Engineer: The target is a DUF1292 domain-containing protein from the Terrabacteria group: MSRISIKNMDGTMEEVDLVNAFKINELNKRFVILSKGESAGEGMSKIYVSEFIENEPGVYSLVGIKDDQIWQRVKEAMKQIVES

The starting binder is a nanobody: QVQLVESGGGSVQAGGSLRLSCAASGNTSRINVMGWFRQGPGKEREGVASISRVNGNTYYTDSVKGRFTISQDNAKNTIYLQMNSLKPEDTAMYFCAGKSLLDLDPGVIVLKMYWGRGTQVTVSS

Predicted structure:
Amino acid sequence: MSRISIKNMDGTMEEVDLVNAFKINELNKRFVILSKGESAGEGMSKIYVSEFIENEPGVYSLVGIKDDQIWQRVKEAMKQIVES
Amino acid sequence: QVQLVESGGGSVQAGGSLRLSCAASGNTSRINVMGWFRQGPGKEREGVASISRVNGNTYYTDSVKGRFTISQDNAKNTIYLQMNSLKPEDTAMYFCAGKSLLDLDPGVIVLKMYWGRGTQVTVSS
Repeated sequence: MSRISIKNMDGTMEEVDLVNAFKINELNKRFVILSKGESAGEGMSKIYVSEFIENEPGVYSLVGIKDDQIWQRVKEAMKQIVES
Repeated sequence: QVQLVESGGGSVQAGGSLRLSCAASGNTSRINVMGWFRQGPGKEREGVASISRVNGNTYYTDSVKGRFTISQDNAKNTIYLQMNSLKPEDTAMYFCAGKSLLDLDPGVIVLKMYWGRGTQVTVSS
């Protein structure tokens, strides 16, 4: 798991763990799965999913997922990810 | 209320084979991915192989590619790990794991991991 720097929408920089990245072709959008090491209870971890734009090598801007239909498609794609 | 029960562990000489099974019971409908982790003496637990219950996609860590095969029997809620060409470095406690995704808000997910108690695999030279 790699640590990466991301550029938030407000311009601030944050270091997070990159868990995975994937593309949903029908949406022509790329997404990243990020972790801040947060527990959500026994056996549970909190993870974040955002659309991303790579501004420079290793530097990403996050685009929030606010459209419910996009979010549902993202959740379906994540149920198929086996690599983490 | 999910239970994962491993079986098939044991001792074998290098070059031998073993087949692990993991039976899932309880409310398993939310488990999307199942797989195997292992923990050797003095080492951190590492992922070995996994399989999607949704589309059958598989993943293998590099050190087991070509030697291990993960498979599933959805009618029995069971996954298997066929381990061939075993090496002493494969010696570990092997744990079955299941993964569920629980969402809170758009863009935020709680990942729930379920674990079996493990089955020991010992490979002697």

How does it sit?

Analyst: Every structure and binding effect here is computed, with nothing measured. Numbering runs sequentially along each chain. Binder CDR3 residues G107, I109, L111 and M113 form backbone hydrogen bonds with target V49, I47, S45 and G43, like an added strand. CDR3 also lies against the target helix bearing W71, K75 and M78, while CDR1 and CDR2 meet target K79 to E83. Each trial alters the parent, the best binder so far.

Engineer: Trial 1 changes L to F at position 101, I to L at position 109 and V to I at position 110. The old residues touch target M78 and K79; I47, W71 and M78; and A40 and M44, respectively.

Analyst: Predicted affinity increases, and this becomes the parent. F101 trades target K79 for I47, L109 adds K75, and I110 adds K46. Fuller hydrophobic packing probably helps, though no substitution can be credited alone.

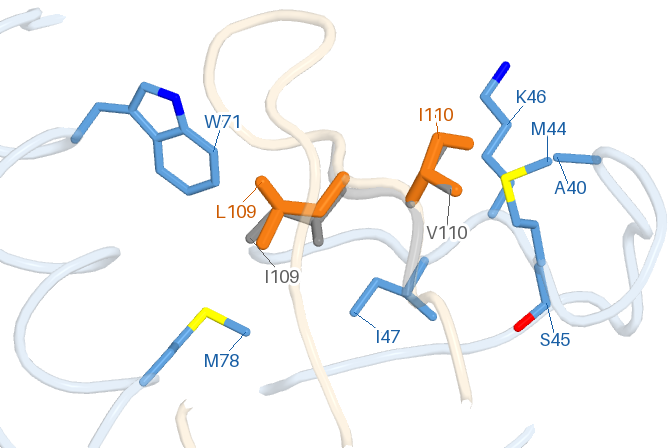
Substitutions at 109 and 110 near target M44, I47, W71 and M78, with old side chains gray, new ones orange and target residues blue. Dashes in these pictures mark polar contacts in a single prediction; some don't hold up in repeat predictions, and the text doesn't count them.

Engineer: Trial 2 changes S to V at position 52, against target Q80, and L to V at position 111, against target I47.

Analyst: The variant is predicted to bind worse and is dropped. V111 keeps the same contacts. V52 adds target V82, but binder V33 and S50 lose their hold on that residue, so branching at 52 may disturb its neighbors.

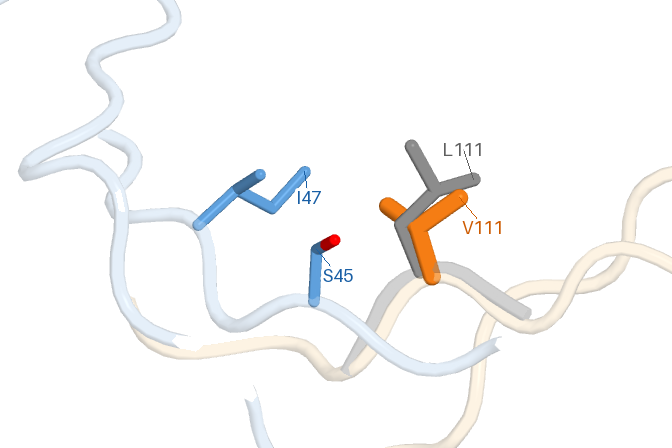
L to V at position 111, with target S45 and I47.

Engineer: Trial 3 changes K to R at position 99, which only grazes target I81 and E83, and P to K at position 106, which rests on target W71.

Analyst: The pair is predicted to improve binding and is carried forward. R99 hydrogen-bonds to the backbone of target M78 and I81, plausibly because its guanidinium offers several donors. K106 keeps W71, reaches K66 and forms a salt bridge with D68. Either could contribute.

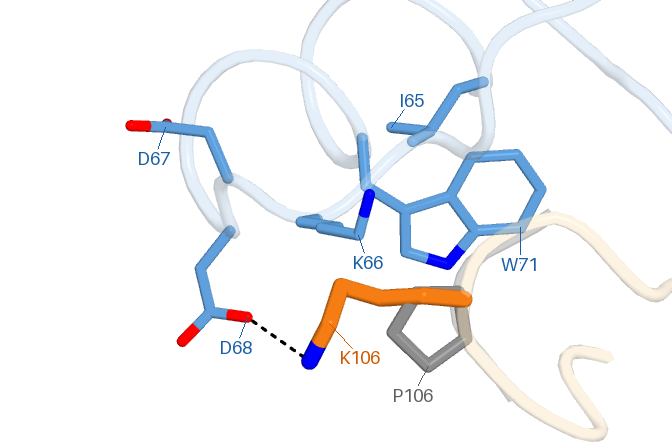
P to K at position 106, with target K66, D68 and W71.

Engineer: Trial 4 changes R to A at position 99, F to Y at position 101 and L to I at position 109. R99 makes those backbone bonds, and the other two share target I47 and M78.

Analyst: Predicted affinity is far lower, so the parent stays. A99 has no stable contact, and binder positions 101, 109 and 111 all stop packing against target I47. Both the lost bonds and the loosened hydrophobic cluster probably matter.

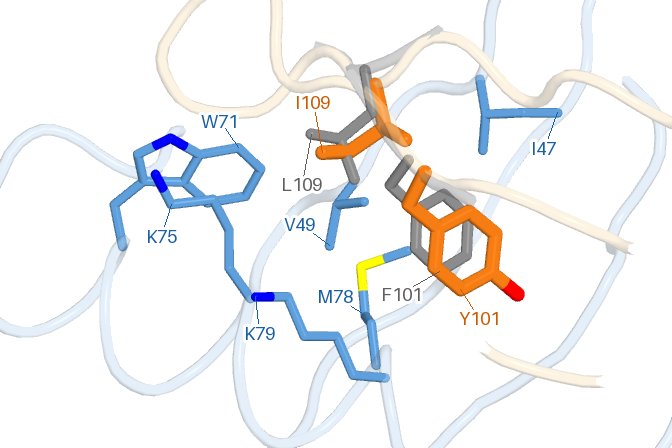
Substitutions at 101 and 109, with target I47, W71 and M78.

Engineer: Trial 5 changes T to S at position 58, at the fringe of target V82, and D to N at position 103, which hydrogen-bonds to target W71 and forms a salt bridge with K75.

Analyst: Predicted binding is about the same, and neither is kept. S58 remains peripheral, while N103 retains the W71 bond and loses K75. That salt bridge seems dispensable.

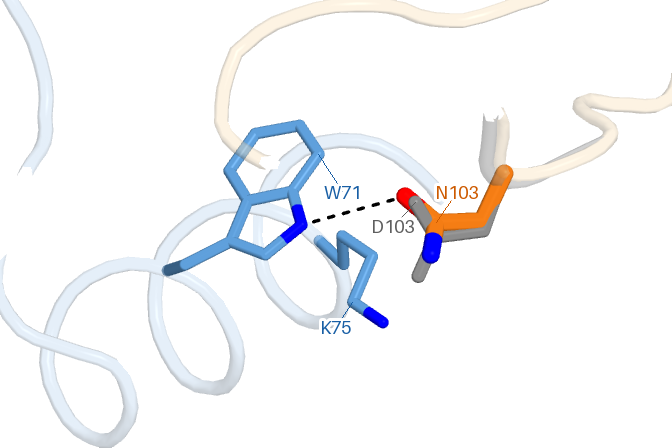
D to N at position 103, with target W71 and K75.

Engineer: Trial 6 changes D to E at position 105, which skims target W71, and K to R at position 106, the partner of target D68.

Analyst: Predicted affinity holds level, and so does the parent. R106 keeps the salt bridge and adds backbone bonds to target I65 and K66, while E105 stays marginal. Exposed hydrogen bonds may merely replace those made with water.

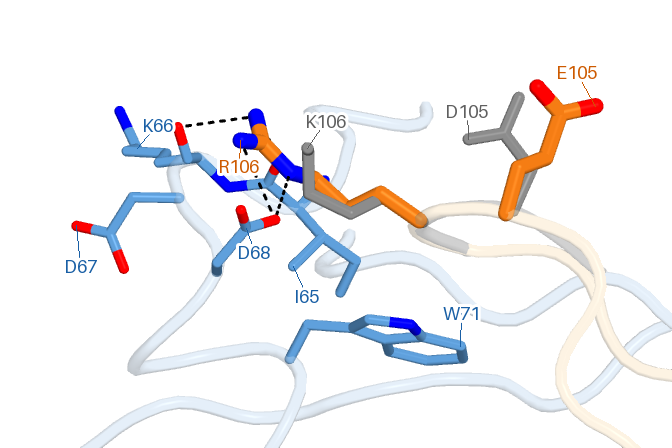
Substitutions at 105 and 106, with target I65, K66, D68 and W71.

Engineer: Trial 7 changes V to I at position 33, N to L at position 57 and K to Q at position 112. V33 touches target V82, N57 brushes it, and K112 lies on target M44.

Analyst: Together they are predicted to impair binding and are discarded. I33 adds target Q80, L57 makes little contact, and Q112 keeps M44. These contacts do not explain the decline.

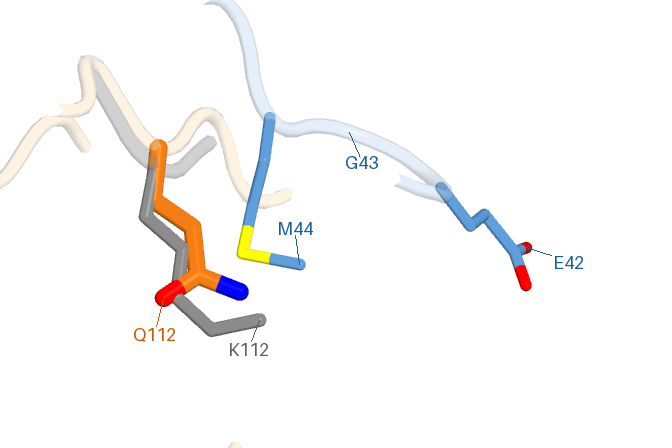
K to Q at position 112, with target E42, G43 and M44.

Engineer: Trial 8 changes S to T at position 50, which bonds to the backbone of target V82, and F to L at position 101, against target I47 and M78.

Analyst: There is no real predicted change, so the parent stands. T50 preserves the hydroxyl bond and adds packing on V82, while L101 keeps only M78. Both may be tolerated, or a gain may offset a loss.

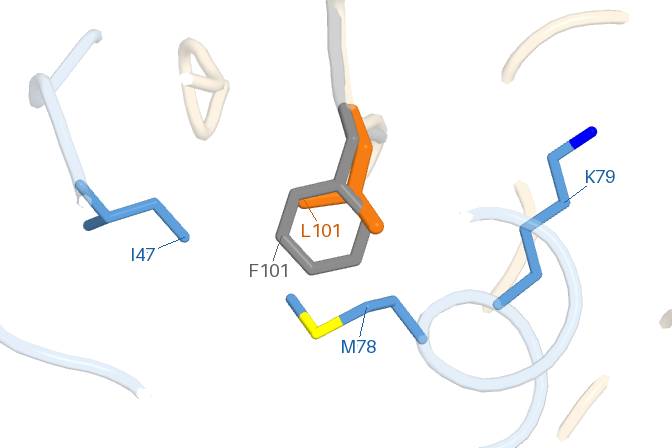
F to L at position 101, with target I47, M78 and K79.

Engineer: Trial 9 changes S to T at position 52, F to Y at position 101 and G to L at position 107. S52 lightly contacts target K79, Q80 and V82, F101 meets I47 and M78, and G107 pairs with V49.

Analyst: Predicted affinity decreases, and none is retained. T52 leans on target Q80, Y101 keeps both partners, and L107 adds G64, I65 and W71. However, binder S50 and D103 lose their hydrogen bonds, suggesting that the added bulk shifts the fit.

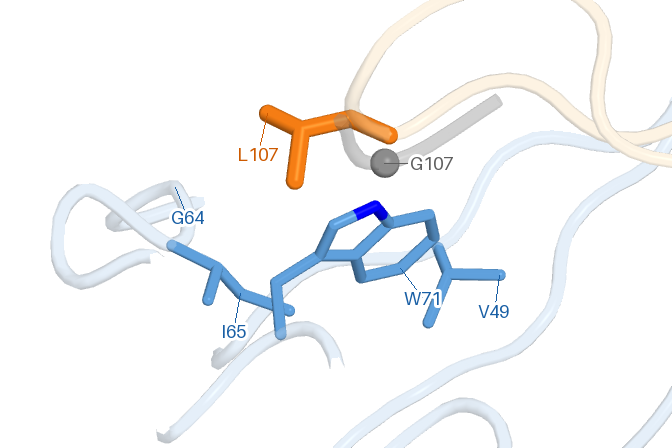
G to L at position 107, with target V49, G64, I65 and W71.

Engineer: Trial 10 changes Y to Q at position 59, over target V82 and E83, and L to N at position 111, beside target I47.

Analyst: This one is predicted to bind worse and is set aside. Both keep their partners, but binder R99 loses its bond to target M78. Polar amides probably cover valine and isoleucine less favorably than the old side chains.

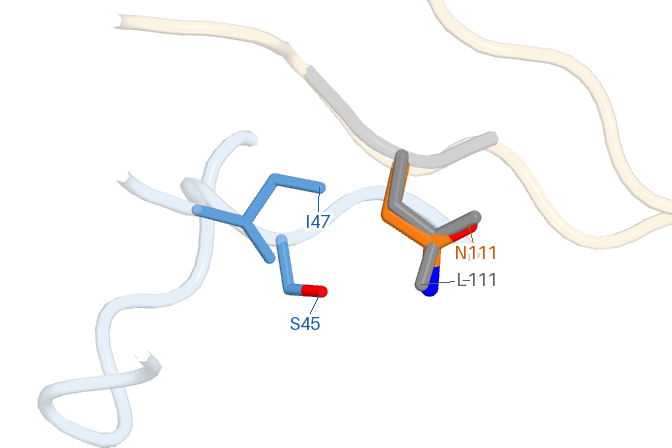
L to N at position 111, with target S45 and I47.

Engineer: Trial 11 changes I to F at position 51, hardly in contact with target V82, and Y to W at position 59, which covers V82 and E83.

Analyst: Predicted affinity is essentially unchanged, leaving the parent in place. The contacts match the old ones, so another aromatic ring apparently serves at 59.

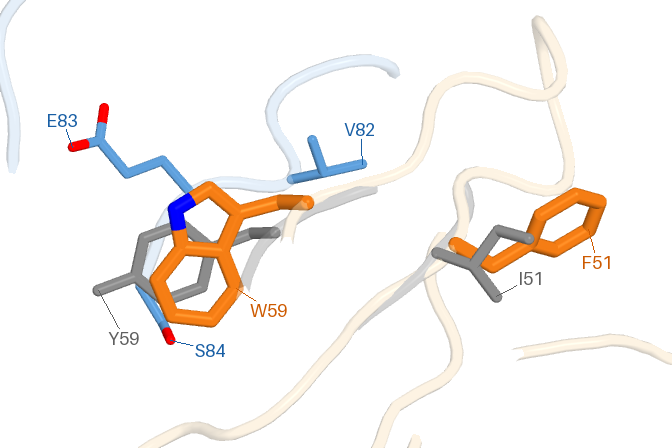
Substitutions at 51 and 59, with target V82, E83 and S84.

Engineer: Trial 12 changes V to F at position 33, on target V82, and K to Q at position 112, on target M44.

Analyst: The prediction stays about even, and neither is adopted. F33 keeps V82, and Q112 keeps M44 while adding a backbone bond to target G43. The charge at 112 looks unnecessary, which hints that trial 7 suffers from its other substitutions.

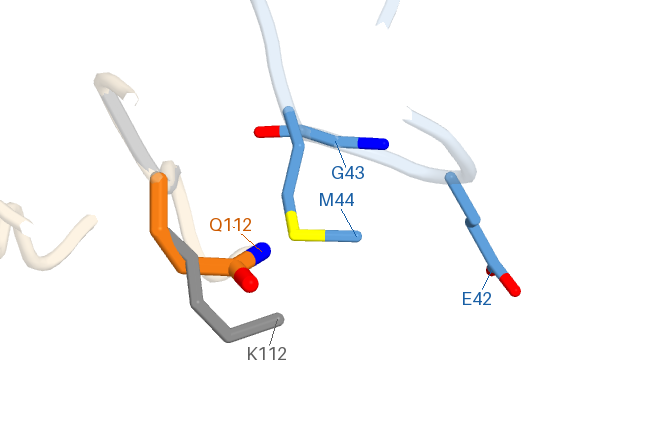
K to Q at position 112, with target G43 and M44.

Engineer: Trial 13 changes K to P at position 106, which contacts target K66, D68 and W71, and L to V at position 111, next to target I47.

Analyst: It is predicted to bind about as well as the parent, which remains. P106 keeps only W71, and V111 holds the same contacts. Unless valine compensates, the D68 salt bridge adds little, pointing tentatively to R99 in trial 3.

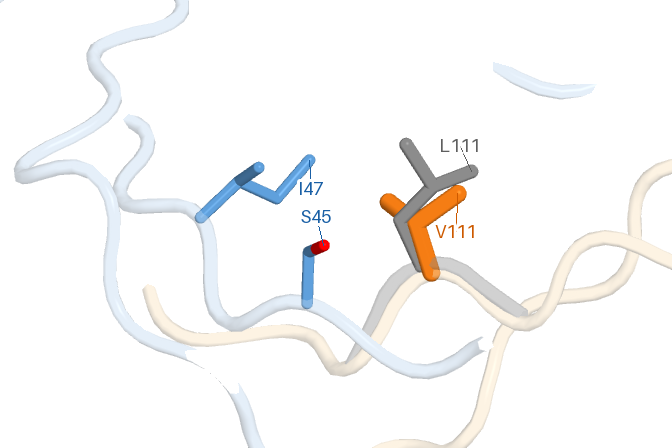
L to V at position 111, with target S45 and I47.

Engineer: Trial 14 changes N to M at position 57, at the edge of target V82, and M to N at position 113, backbone-paired with target G43.

Analyst: Predicted affinity is lower, so both are dropped. M57 gains little and N113 keeps the pairing, but binder R99 loses its bond to target M78. The effect may be indirect.

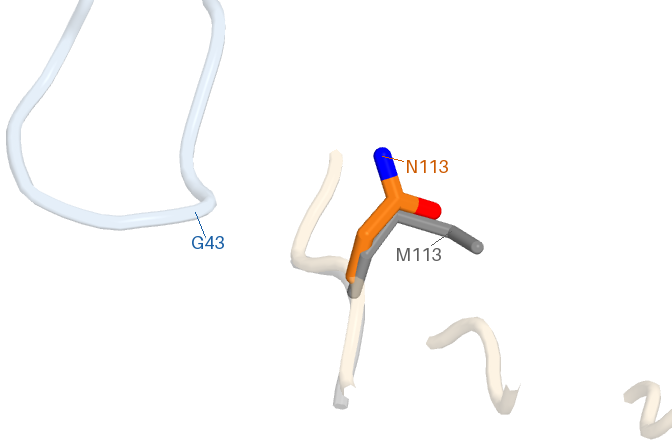
M to N at position 113, with target G43.

Engineer: Trial 15 changes D to R at position 105, which scarcely reaches target W71, and L to V at position 111, which bonds to target S45 and touches I47.

Analyst: The variant is predicted to bind better and becomes the parent. V111 keeps both contacts, and valine suits a strand. R105 sits near target K46, a like charge, so its own contacts explain no gain. Binder S52 and N57 gain backbone bonds to target K79 and Q80, perhaps reflecting a small resettling.

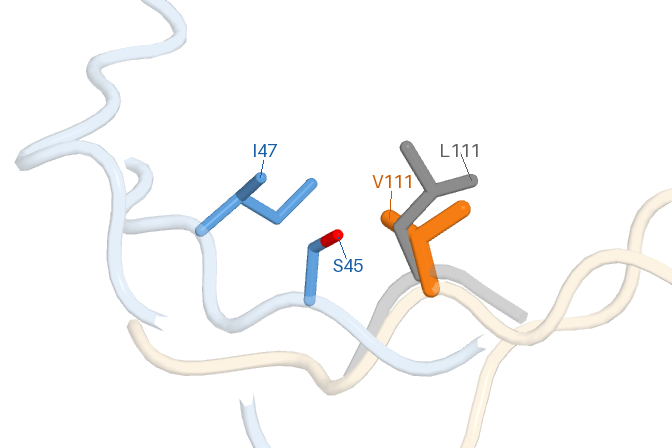
L to V at position 111, with target S45 and I47.

Engineer: Trial 16 changes Y to L at position 59, on target V82 and E83, and F to I at position 101, now on target M78 and K79.

Analyst: These are predicted to impair binding and are not kept. L59 adds target S84, I101 loses K79, and binder S52 and N57 lose their new bonds. Removing both rings may loosen the fit around the target's tail.

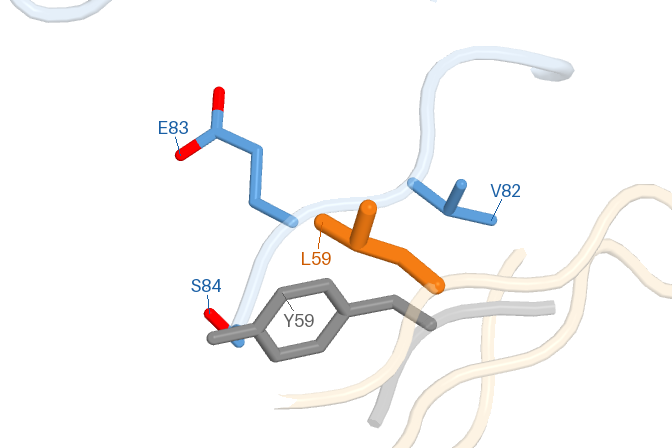
Y to L at position 59, with target V82, E83 and S84.

Engineer: Trial 17 changes F to K at position 101, G to L at position 107 and L to K at position 109. F101 touches target M78 and K79, G107 pairs with V49, and L109 nestles among I47, W71, K75 and M78.

Analyst: Predicted affinity decreases sharply, and the parent stays. No reliable pose emerges, so the new contacts are unknown. Burying charges in a hydrophobic patch flanked by target lysines is a likely cause.

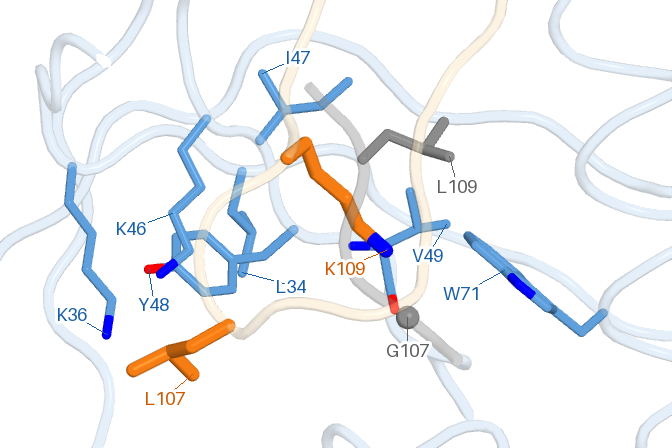
Substitutions at 107 and 109, laid onto the parent's pose, near target I47, V49 and W71.

Engineer: Trial 18 changes S to T at position 52, which bonds to the backbone of target K79 and touches Q80, and V to H at position 111, against target I47.

Analyst: The variant is predicted to bind far worse and is discarded. T52 loses its bond, and binder S50 loses its bond to target V82, as in each trial with a branched residue at 52. H111 keeps its contacts, but a polar ring may suit I47 poorly.

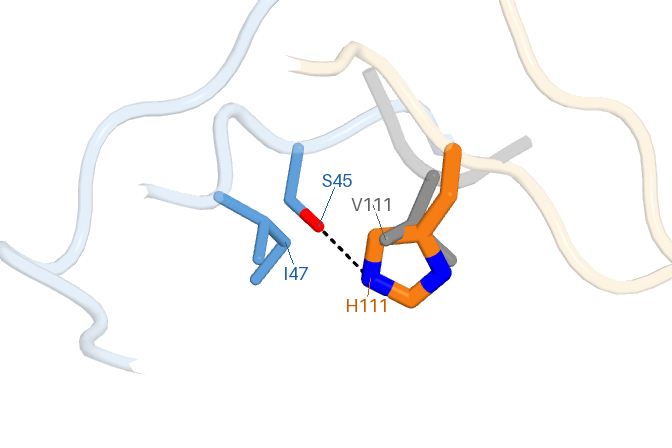
V to H at position 111, with target S45 and I47.

Engineer: Which design comes out best?

Analyst: The one from trial 15, predicted to bind far better than the start, with a confidently modelled interface. It carries R99, F101, R105, K106, L109, I110 and V111: QVQLVESGGGSVQAGGSLRLSCAASGNTSRINVMGWFRQGPGKEREGVASISRVNGNTYYTDSVKGRFTISQDNAKNTIYLQMNSLKPEDTAMYFCAGRSFLDLRKGVLIVKMYWGRGTQVTVSS

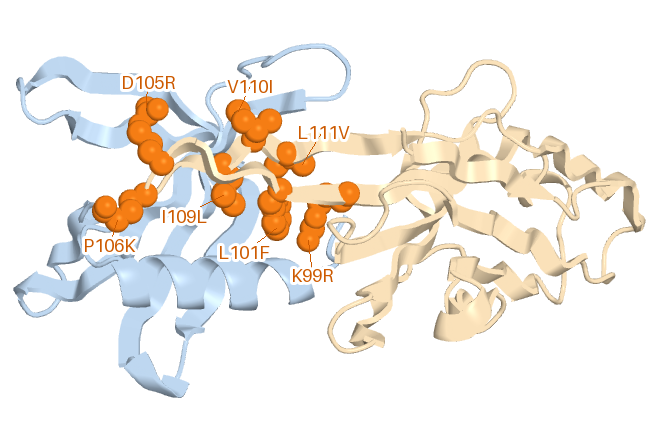
The final complex, target pale blue and binder pale orange, with side chains that differ from the start as orange spheres.

Engineer: What does this target want from a binder?

Analyst: The predictions favor a CDR3 backbone, from 107 to 113, paired with target G43 to V49. They favor hydrophobic side chains around target M44, I47, W71 and M78: F or L at 101, L at 109, I at 110, and V or L at 111. Along the target's tail, they favor R at 99 for backbone bonds, a small hydroxyl at 50, serine at 52 and an aromatic at 59. Charges at 103, 106 and 112 seem negotiable.

Although the substitutions come in groups, the pattern argues against lysine at 101 and 109, polar residues at 111, branching at 52, bulk at 107, nonpolar replacements at 57 and trimming 99 to alanine.